# An antibody Fv against the helical face of a bacterial cobalt transporter

The target was a bacterial cobalt transporter, possibly a single domain of the full protein. Its site was a mostly helical surface on which hydrophobic side chains lay among polar and charged ones.

Target sequence: MHVTNEDHSHCGCCHDHGHEHEHMHDHEHNEHAHGEQSMDEDTAVLAYMLDHNKHHAQELAVIAKHLREQGKEDAAAQVERGVEDFEKGNMRLSIALSLLK

Starting Fv: VH: EVQLVESGGGLVQPGGSLRLSCAASGFTFSKYQMHWVRQSPGKGLEWVARIYPEDGTTRYADSVKGRFTISADTSKNTAYLQMNSLRAEDTAIYYCSRESKFHLLSLEYWGQGTLVTVSS VL: DIQMTQSPILLSASVGDRVTITCRASQDDDSVVAWYQQRTNGSPRLLIYSFTNLQSGVPSRFSGSRSGTDFTLTISSLQPEDIADYYCQQASVLTSTFGAGTKVEIK

Folding the sequences together gives this model.
């Protein structure tokens, strides 16, 4: 890829751009929508990402089973540990969704 | 409306086998983790197993590993628990339960339960 | 060894009383705590998920709280229909453990 002077990786955990895609909310007549737009969008993205990550963990579990059937036990064990780590990460995302309610 | 209906319980001798069924309706069955939880007199509730029906991934409690097999048939919207080498300690009411899609390991819906009695 | 210590085993209270049930859970950063109600001859019903969140359809008199590994289910004003057994659960991706239960009755 091109060499860029965009080196903001030092702030990798905080991607606050100051404005979000406001066009993602519905055309509704909400009376109590203060903050709903931003929180709903982040919550929706987080829920979508959690669902996506669950599928990845499940796909990896299938791969681990395949590797064991091929006799590749050490590799299968590492993939199984990876699945466990994804599942634990997914638990944290699930807790975050609960806190945002 | 979400419904879970267990069946297949009964009286069985130690060492015997039973297969429990959990017929599900009112939701996209393949997309929710399904659990078996049992309740015995004096011991209360005990988690047994879970399955994600779309890809068949499973986990088991240590007390049933190697003896019980959880499975799912997405064409019939049904989860199963095959119980082999049954012991007196396996006597319980067996519930199936559906996990929340986003609040993981929270068991949102429960069936009525089916009684398994293991007795000589 | 993961254990849930639930107390009291039996709780007798009057209608309108504030009722508190406590569970001590194992220290496990990768787990959640939930609370369930089971009426006589009924199936368990989820009350509280993810430590303190009230499940949809559960009356607002139920609440959950957390202090470290001590978890509390509170019924702010006990009603006759709250006669039931109550269970806490600590659940992780590898295992799940329920408390021994608390029987709540009206005196």
């Amino acid at each position: 890829m091109h060499v860029t002077n965009e080196d903001h990786s030092h702030c990798g955990c905080c991607h606050d751009h100051g404005h979000e895609h406001e066009h993602m909310h519905d055309h509704e007549h909400n009376e109590h929508a203060h903050g709903e737009q931003s929180m709903d969008e982040d919550t929706a993205v987080l829920a979508y990402m959690l669902d996506h990550n669950k599928h990845h963990a499940q796909e990896l579990a299938v791969i681990a089973k395949h590797l064991r059937e091929q006799g590749k036990e050490d590799a299968a064990a590492q993939v199984e540990r990876g699945v466990e780590d994804f599942e634990k990460g997914n638990m944290r995302l699930s807790i975050a969704l609960s806190l945002l309610k | 409306e979400v419904q879970l209906v267990e069946s297949g319980g009964g009286l069985v001798q130690p060492g015997g086998s039973l297969r429990l069924s959990c017929a599900a309706s009112g939701f996209t069955f393949s997309k929710y983790q399904m659990h078996w939880v049992r309740q015995s007199p004096g011991k209360g509730l005990e988690w047994v197993a879970r399955i994600y029906p779309e890809d068949g991934t499973t986990r088991y409690a240590d007390s049933v590993k190697g003896r019980f097999t959880i499975s799912a048939d997405t064409s019939k919207n049904t989860a199963y628990l095959q119980m082999n080498s049954l012991r007196a300690e396996d006597t319980a009411i067996y519930y199936c339960s559906r996990e929340s899609k986003f609040h993981l390991l929270s068991l949102e819906y429960w069936g009525q339960g089916t009684l398994v009695t293991v007795s000589s | 060894d993961i254990q849930m210590t639930q107390s009291p085993i039996l709780l007798s209270a009057s209608v309108g009383d504030r009722v508190t049930i406590t569970c001590r859970a194992s220290q496990d950063d990768d787990s959640v705590v939930a609370w369930y109600q089971q009426r006589t001859n009924g199936s368990p019903r989820l009350l509280i998920y993810s430590f303190t969140n009230l499940q949809s359809g559960v009356p607002s008199r139920f609440s959950g709280s957390r202090s470290g590994t001590d978890f509390t289910l509170t019924i702010s004003s006990l009603q006759p229909e709250d006669i039931a057994d109550y269970y806490c659960q600590q659940a992780s991706v590898l295992t799940s453990t329920f408390g021994a239960g608390t029987k709540v009755e009206i005196k």

All structures and binding effects here were computed, and only experiments could confirm them. Numbering is sequential along each chain. Antibody residues are labelled VH or VL, and unlabelled residues belong to the target.

In the starting model, CDR-H3 lay against two helical stretches, around L50 and S94. CDR-H2 reached Q58 and E87, while the VL loops met the surface from E84 to S98. Each step mutated the parent sequence, meaning the best design up to that point.

## The contacts around Q58 and I95

In step 1, VH Y52L + VL F51I was predicted to be strongly deleterious. VH Y52 in CDR-H2 had rested against Q58, and VL F51 in CDR-L2 against I95. With both rings replaced by branched aliphatic groups, the Fv could not be placed reliably. Lost aromatic surface was a plausible cause, but the two mutations could not be judged separately.

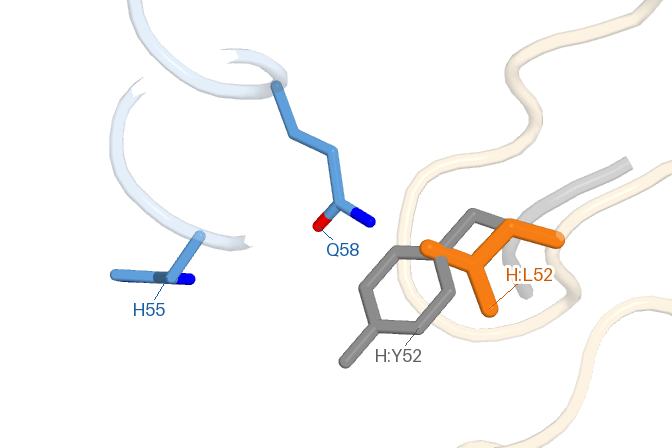
VH Y52L is shown near target H55 and Q58, with the old side chain gray, the new one orange and target residues blue. Dashes in these pictures mark polar contacts in a single prediction; a bond that most other predictions lack is treated as absent in the text.

Step 2, VL V32E, made the modelled interaction much weaker. This CDR-L1 valine had touched M91 and I95, and the variant had no well-defined binding mode. Burying a carboxylate against those hydrophobic residues was probably costly.

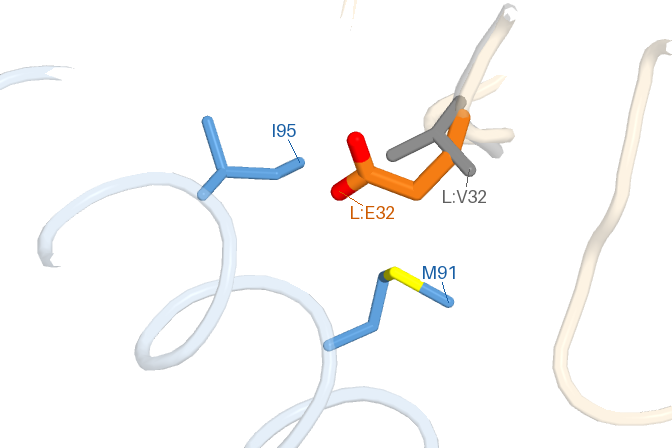
VL V32E is laid onto the earlier pose beside target M91 and I95.

The pair in step 3, VL S31R + VL F51L, was predicted to be highly deleterious. VL S31 in CDR-L1 had only grazed I95, whereas VL F51 had packed against it. No dependable complex emerged, so the bulky new charge, the missing ring or both could have been responsible. The starting design remained the parent sequence.

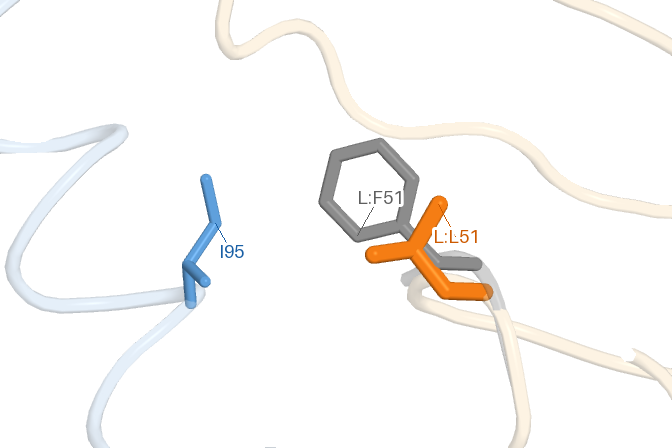
VL F51L is superimposed on the earlier pose next to target I95.

With VH D55T in step 4, the modelled interaction got much stronger. The CDR-H2 aspartate had contacted Q58; threonine kept that contact and also reached V62. The pose shifted, and VH T57 gained a hydrogen bond to Q58. Threonine's methyl group likely suited the nonpolar V62 better than a carboxylate did. This variant became the parent sequence.

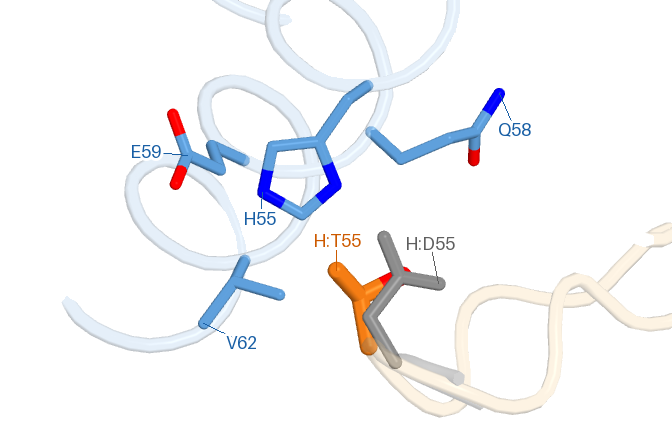
VH D55T appears with target H55, Q58, E59 and V62.

## CDR-H3 and the neighbouring loops

Step 5 introduced VH F102Y, which was predicted to be neutral. Either ring at this CDR-H3 position lay against A47 and L97, with the backbone hydrogen bond to S94 intact. VH H103 picked up packing against S98, but the extra hydroxyl brought no evident benefit, and phenylalanine stayed.

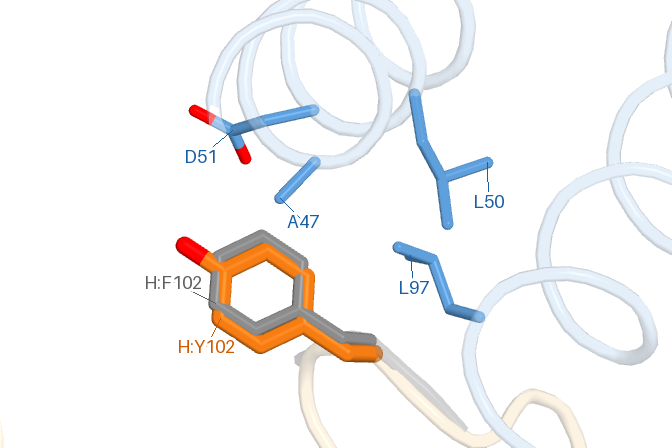
VH F102Y is drawn among target A47, L50, D51 and L97.

VH Q33Y, in step 6, was predicted to be beneficial. The CDR-H1 glutamine had scarcely reached Q58, whereas tyrosine packed against K54 and Q58 and hydrogen-bonded to the latter. Its ring presumably offered a broad surface to the methylene groups of these long polar side chains. As the Fv resettled, VH Y52 met H55, VH T57 met V62 and VH H103 packed against S98, although VH L104 left M91. The mutation was carried forward.

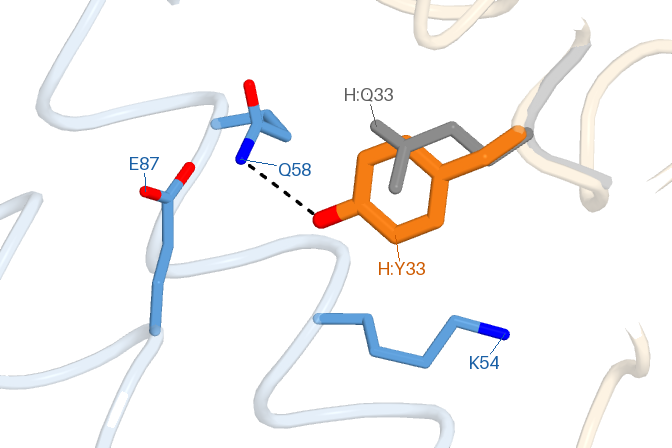
VH Q33Y is shown with target K54, Q58 and E87, the old binder laid onto the new pose.

In step 7, VH F102R + VL D29S greatly weakened the modelled interaction. Arginine preserved the backbone hydrogen bond to S94 but gave up the packing against A47 and L97. In CDR-L1, VL D29 had made a backbone hydrogen bond to R92, and serine found no lasting partner. The pose moved, and although VH T55 gained a hydrogen bond to Q58, VH Y33 and VH Y52 both lost packing. Either mutation could have contributed, and neither was kept.

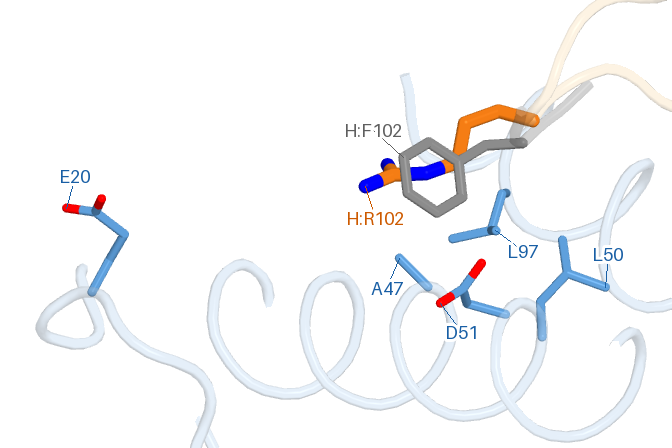
VH F102R is displayed with target E20, A47, L50, D51 and L97.

Step 8, VH L104N, was predicted to be severely deleterious. The CDR-H3 leucine had fitted against K54, N90 and S94. Asparagine held the backbone hydrogen bond to S94 but packed against M91 and S94 in a shifted pose, where VH Y33, VH Y52 and VH T57 lost contacts. A shorter, polar side chain seemed unable to bridge the two helical stretches, so leucine was retained.

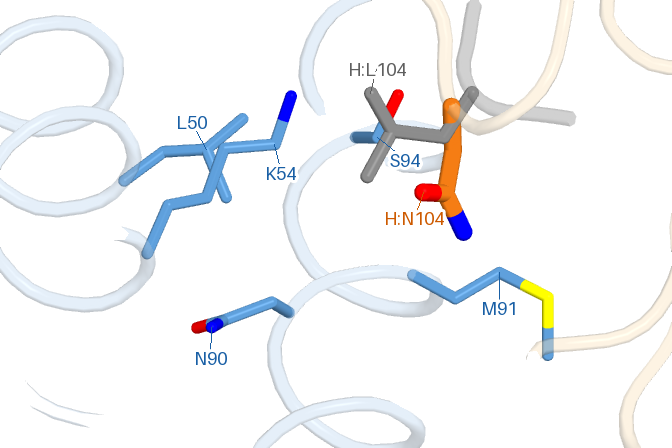
VH L104N sits among target L50, K54, N90, M91 and S94.

Step 9 combined VH H103Y + VL S31L, and the modelled interaction got stronger. The CDR-H3 histidine had packed against S98 and hydrogen-bonded to it; tyrosine dropped that bond but spread across target L97, S98 and K101. The pose shifted, and VL S50 also lost its hydrogen bond to S98. VL position 31 only brushed M91 before and after. The contacts pointed to the larger ring as the likelier contributor, though neither mutation was tested alone. Both entered the parent sequence.

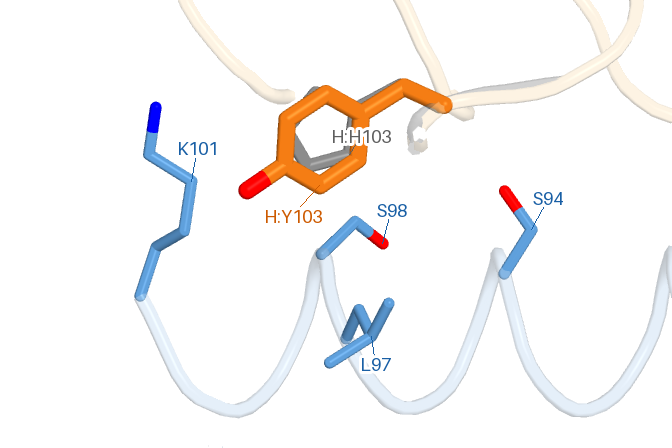
VH H103Y is pictured beside target S94, L97, S98 and K101.

## The VH surface facing E87 and Q58

VH R59Y in step 10 left the modelled interaction far weaker and was discarded. The CDR-H2 arginine's salt bridge to E87 became a hydrogen bond, and VH Y33 also bonded to E87. Meanwhile, VH Y52 came away from H55, and VH T57 from A61 and V62. Accommodating the rigid ring may have disturbed the rest of the loop, which could have mattered more than the change in charge.

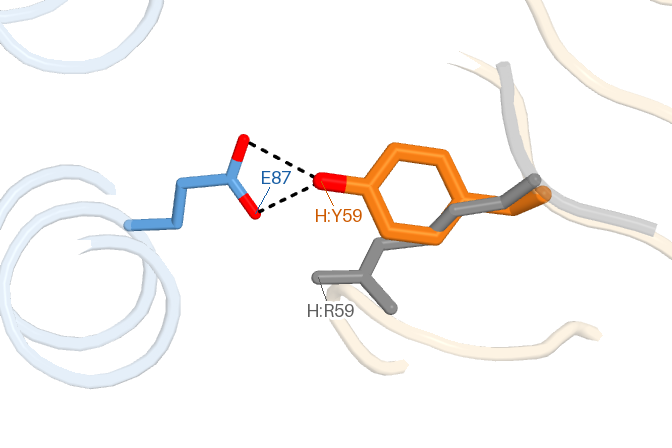
VH R59Y is shown by target E87, with the old binder superimposed on the new pose.

For step 11, VH R50L + VH F102Q, the prediction was strongly deleterious. VH R50 in CDR-H2 had formed a salt bridge with E87, and VH F102 had covered A47 and L97. The variant gave no trustworthy pose, leaving the roles of the lost charge and the lost ring unresolved. The parent sequence stood.

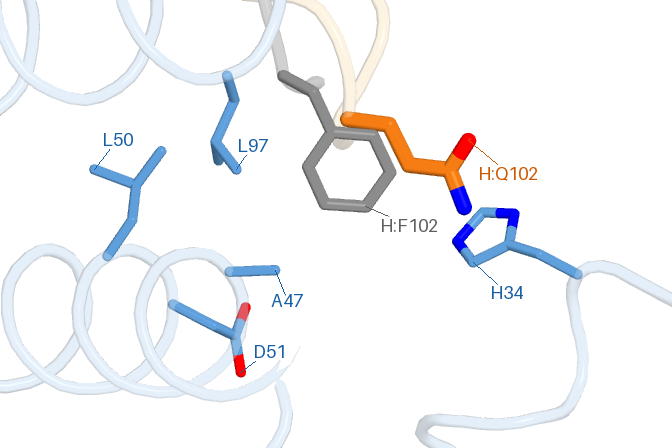
VH F102Q appears with target H34, A47, L50, D51 and L97.

After VH Y33E in step 12, the modelled interaction got much weaker. Glutamate hardly reached Q58 and replaced neither the tyrosine's packing on K54 and Q58 nor its hydrogen bond. CDR-H2 contacts with H55 and V62 were lost too. Glutamine had been similarly detached here, suggesting that this position needed the reach and flat face of the tyrosine, which was kept.

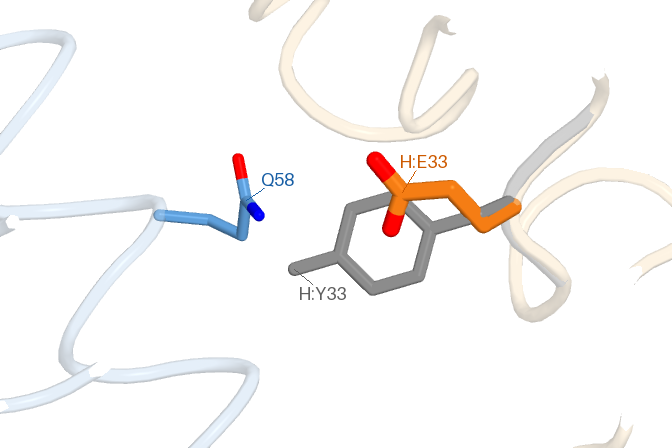
VH Y33E is drawn near target Q58, with the old binder placed on the new pose.

Step 13, VH T55N, was predicted to be highly deleterious. Asparagine still touched Q58 but no longer V62. VH T57 gained packing against Q58 while VH Y33 lost it, and VH Y52 and VH E54 stopped packing against H55. Like the original aspartate, asparagine lacked a methyl group, supporting the idea that a nonpolar contact with V62 mattered. Threonine stayed.

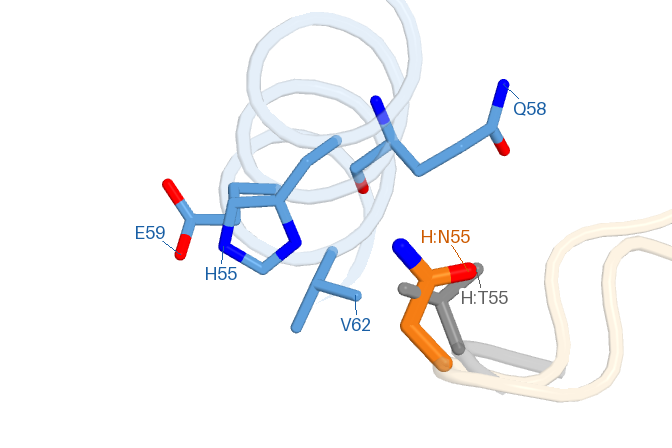
VH T55N is seen alongside target H55, Q58, E59 and V62.

In step 14, VH R59L was predicted to be neutral and was not adopted. Leucine made no persistent target contact, so this position's salt bridge to E87 disappeared, as did the hydrogen bond from VH E54 to H55. The bridge thus appeared dispensable, perhaps because VH R50 also paired with E87. Tyrosine's earlier penalty therefore looked more like a problem of shape than of charge.

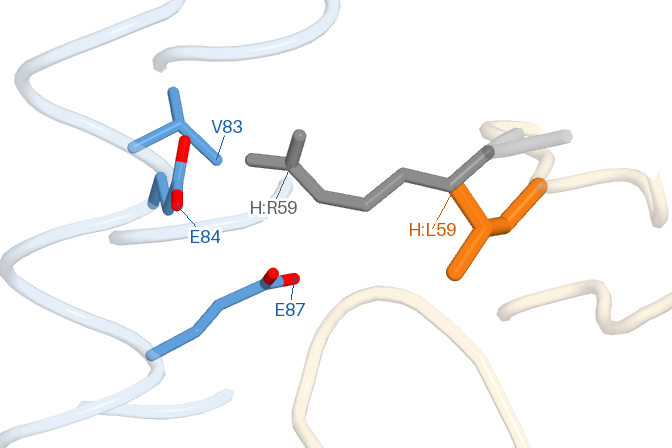
VH R59L is displayed near target V83, E84 and E87.

## The hydrophobic patches at M91 and L97

VL V32I in step 15 left the modelled interaction essentially unchanged. Isoleucine lay against M91 and I95 just as valine had. The patch apparently accepted an extra carbon without rewarding it, in contrast to its response to glutamate. The parent sequence kept valine.

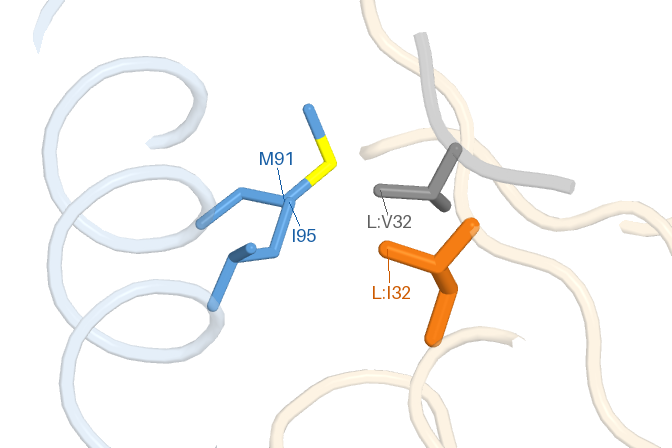
VL V32I is shown next to target M91 and I95.

With VH F102N in step 16, the modelled interaction got weaker, and the mutation was set aside. Asparagine retained the backbone hydrogen bond to S94 and the contact with L97 but lost A47, while VH Y52 parted from H55. Given that tyrosine had been tolerated, an aromatic ring probably served to span A47 and L97.

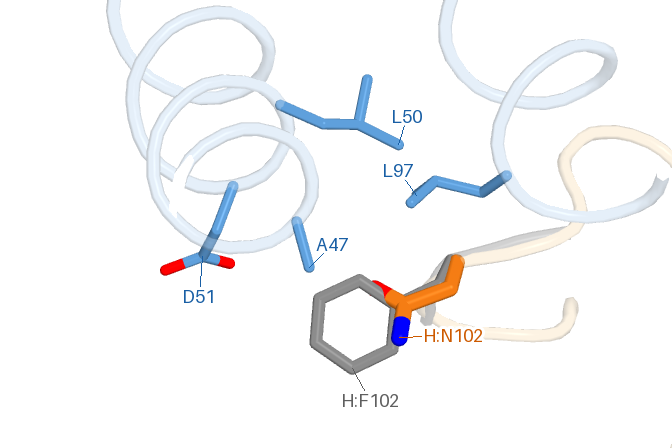
VH F102N is pictured among target A47, L50, D51 and L97.

## The interface as a whole

The best design was the one from step 9, carrying VH Q33Y + VH D55T + VH H103Y + VL S31L. Its modelled interaction was much stronger than that of the starting Fv, and its interface was predicted with confidence.

Final Fv: VH: EVQLVESGGGLVQPGGSLRLSCAASGFTFSKYYMHWVRQSPGKGLEWVARIYPETGTTRYADSVKGRFTISADTSKNTAYLQMNSLRAEDTAIYYCSRESKFYLLSLEYWGQGTLVTVSS VL: DIQMTQSPILLSASVGDRVTITCRASQDDDLVVAWYQQRTNGSPRLLIYSFTNLQSGVPSRFSGSRSGTDFTLTISSLQPEDIADYYCQQASVLTSTFGAGTKVEIK

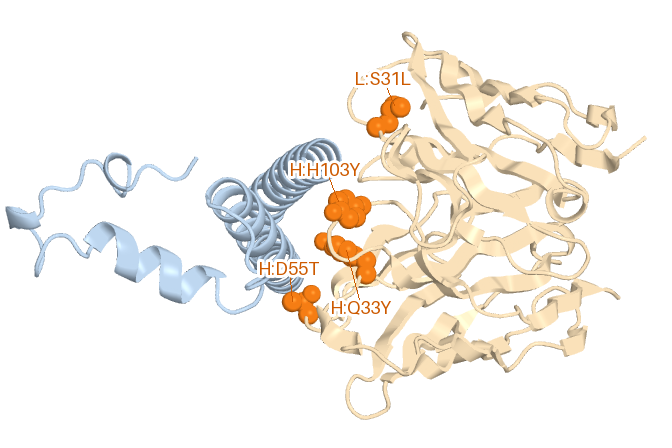
The whole final complex is shown with the target pale blue, the binder pale orange and the side chains that differ from the start as orange spheres.

The predictions favored broad side-chain packing, even against polar target residues. Around K54, Q58 and V62, that meant tyrosine at VH 33 and threonine at VH 55. In CDR-H3, they favored phenylalanine or tyrosine at VH 102 across A47 and L97, and leucine at VH 104 against K54, N90 and S94. Valine or isoleucine at VL 32 suited M91 and I95.

Tyrosine at VH 103, the rings of VH Y52 and VL F51, and the salt bridge from VH R50 to E87 were supported only by paired mutations, so those preferences were less certain. VH 59 accepted arginine or leucine, but not tyrosine. The clearest things to avoid were carboxylates and amides at the packing positions, VH 33, 55, 102 and 104 and VL 32, where every one examined was associated with weaker predicted binding.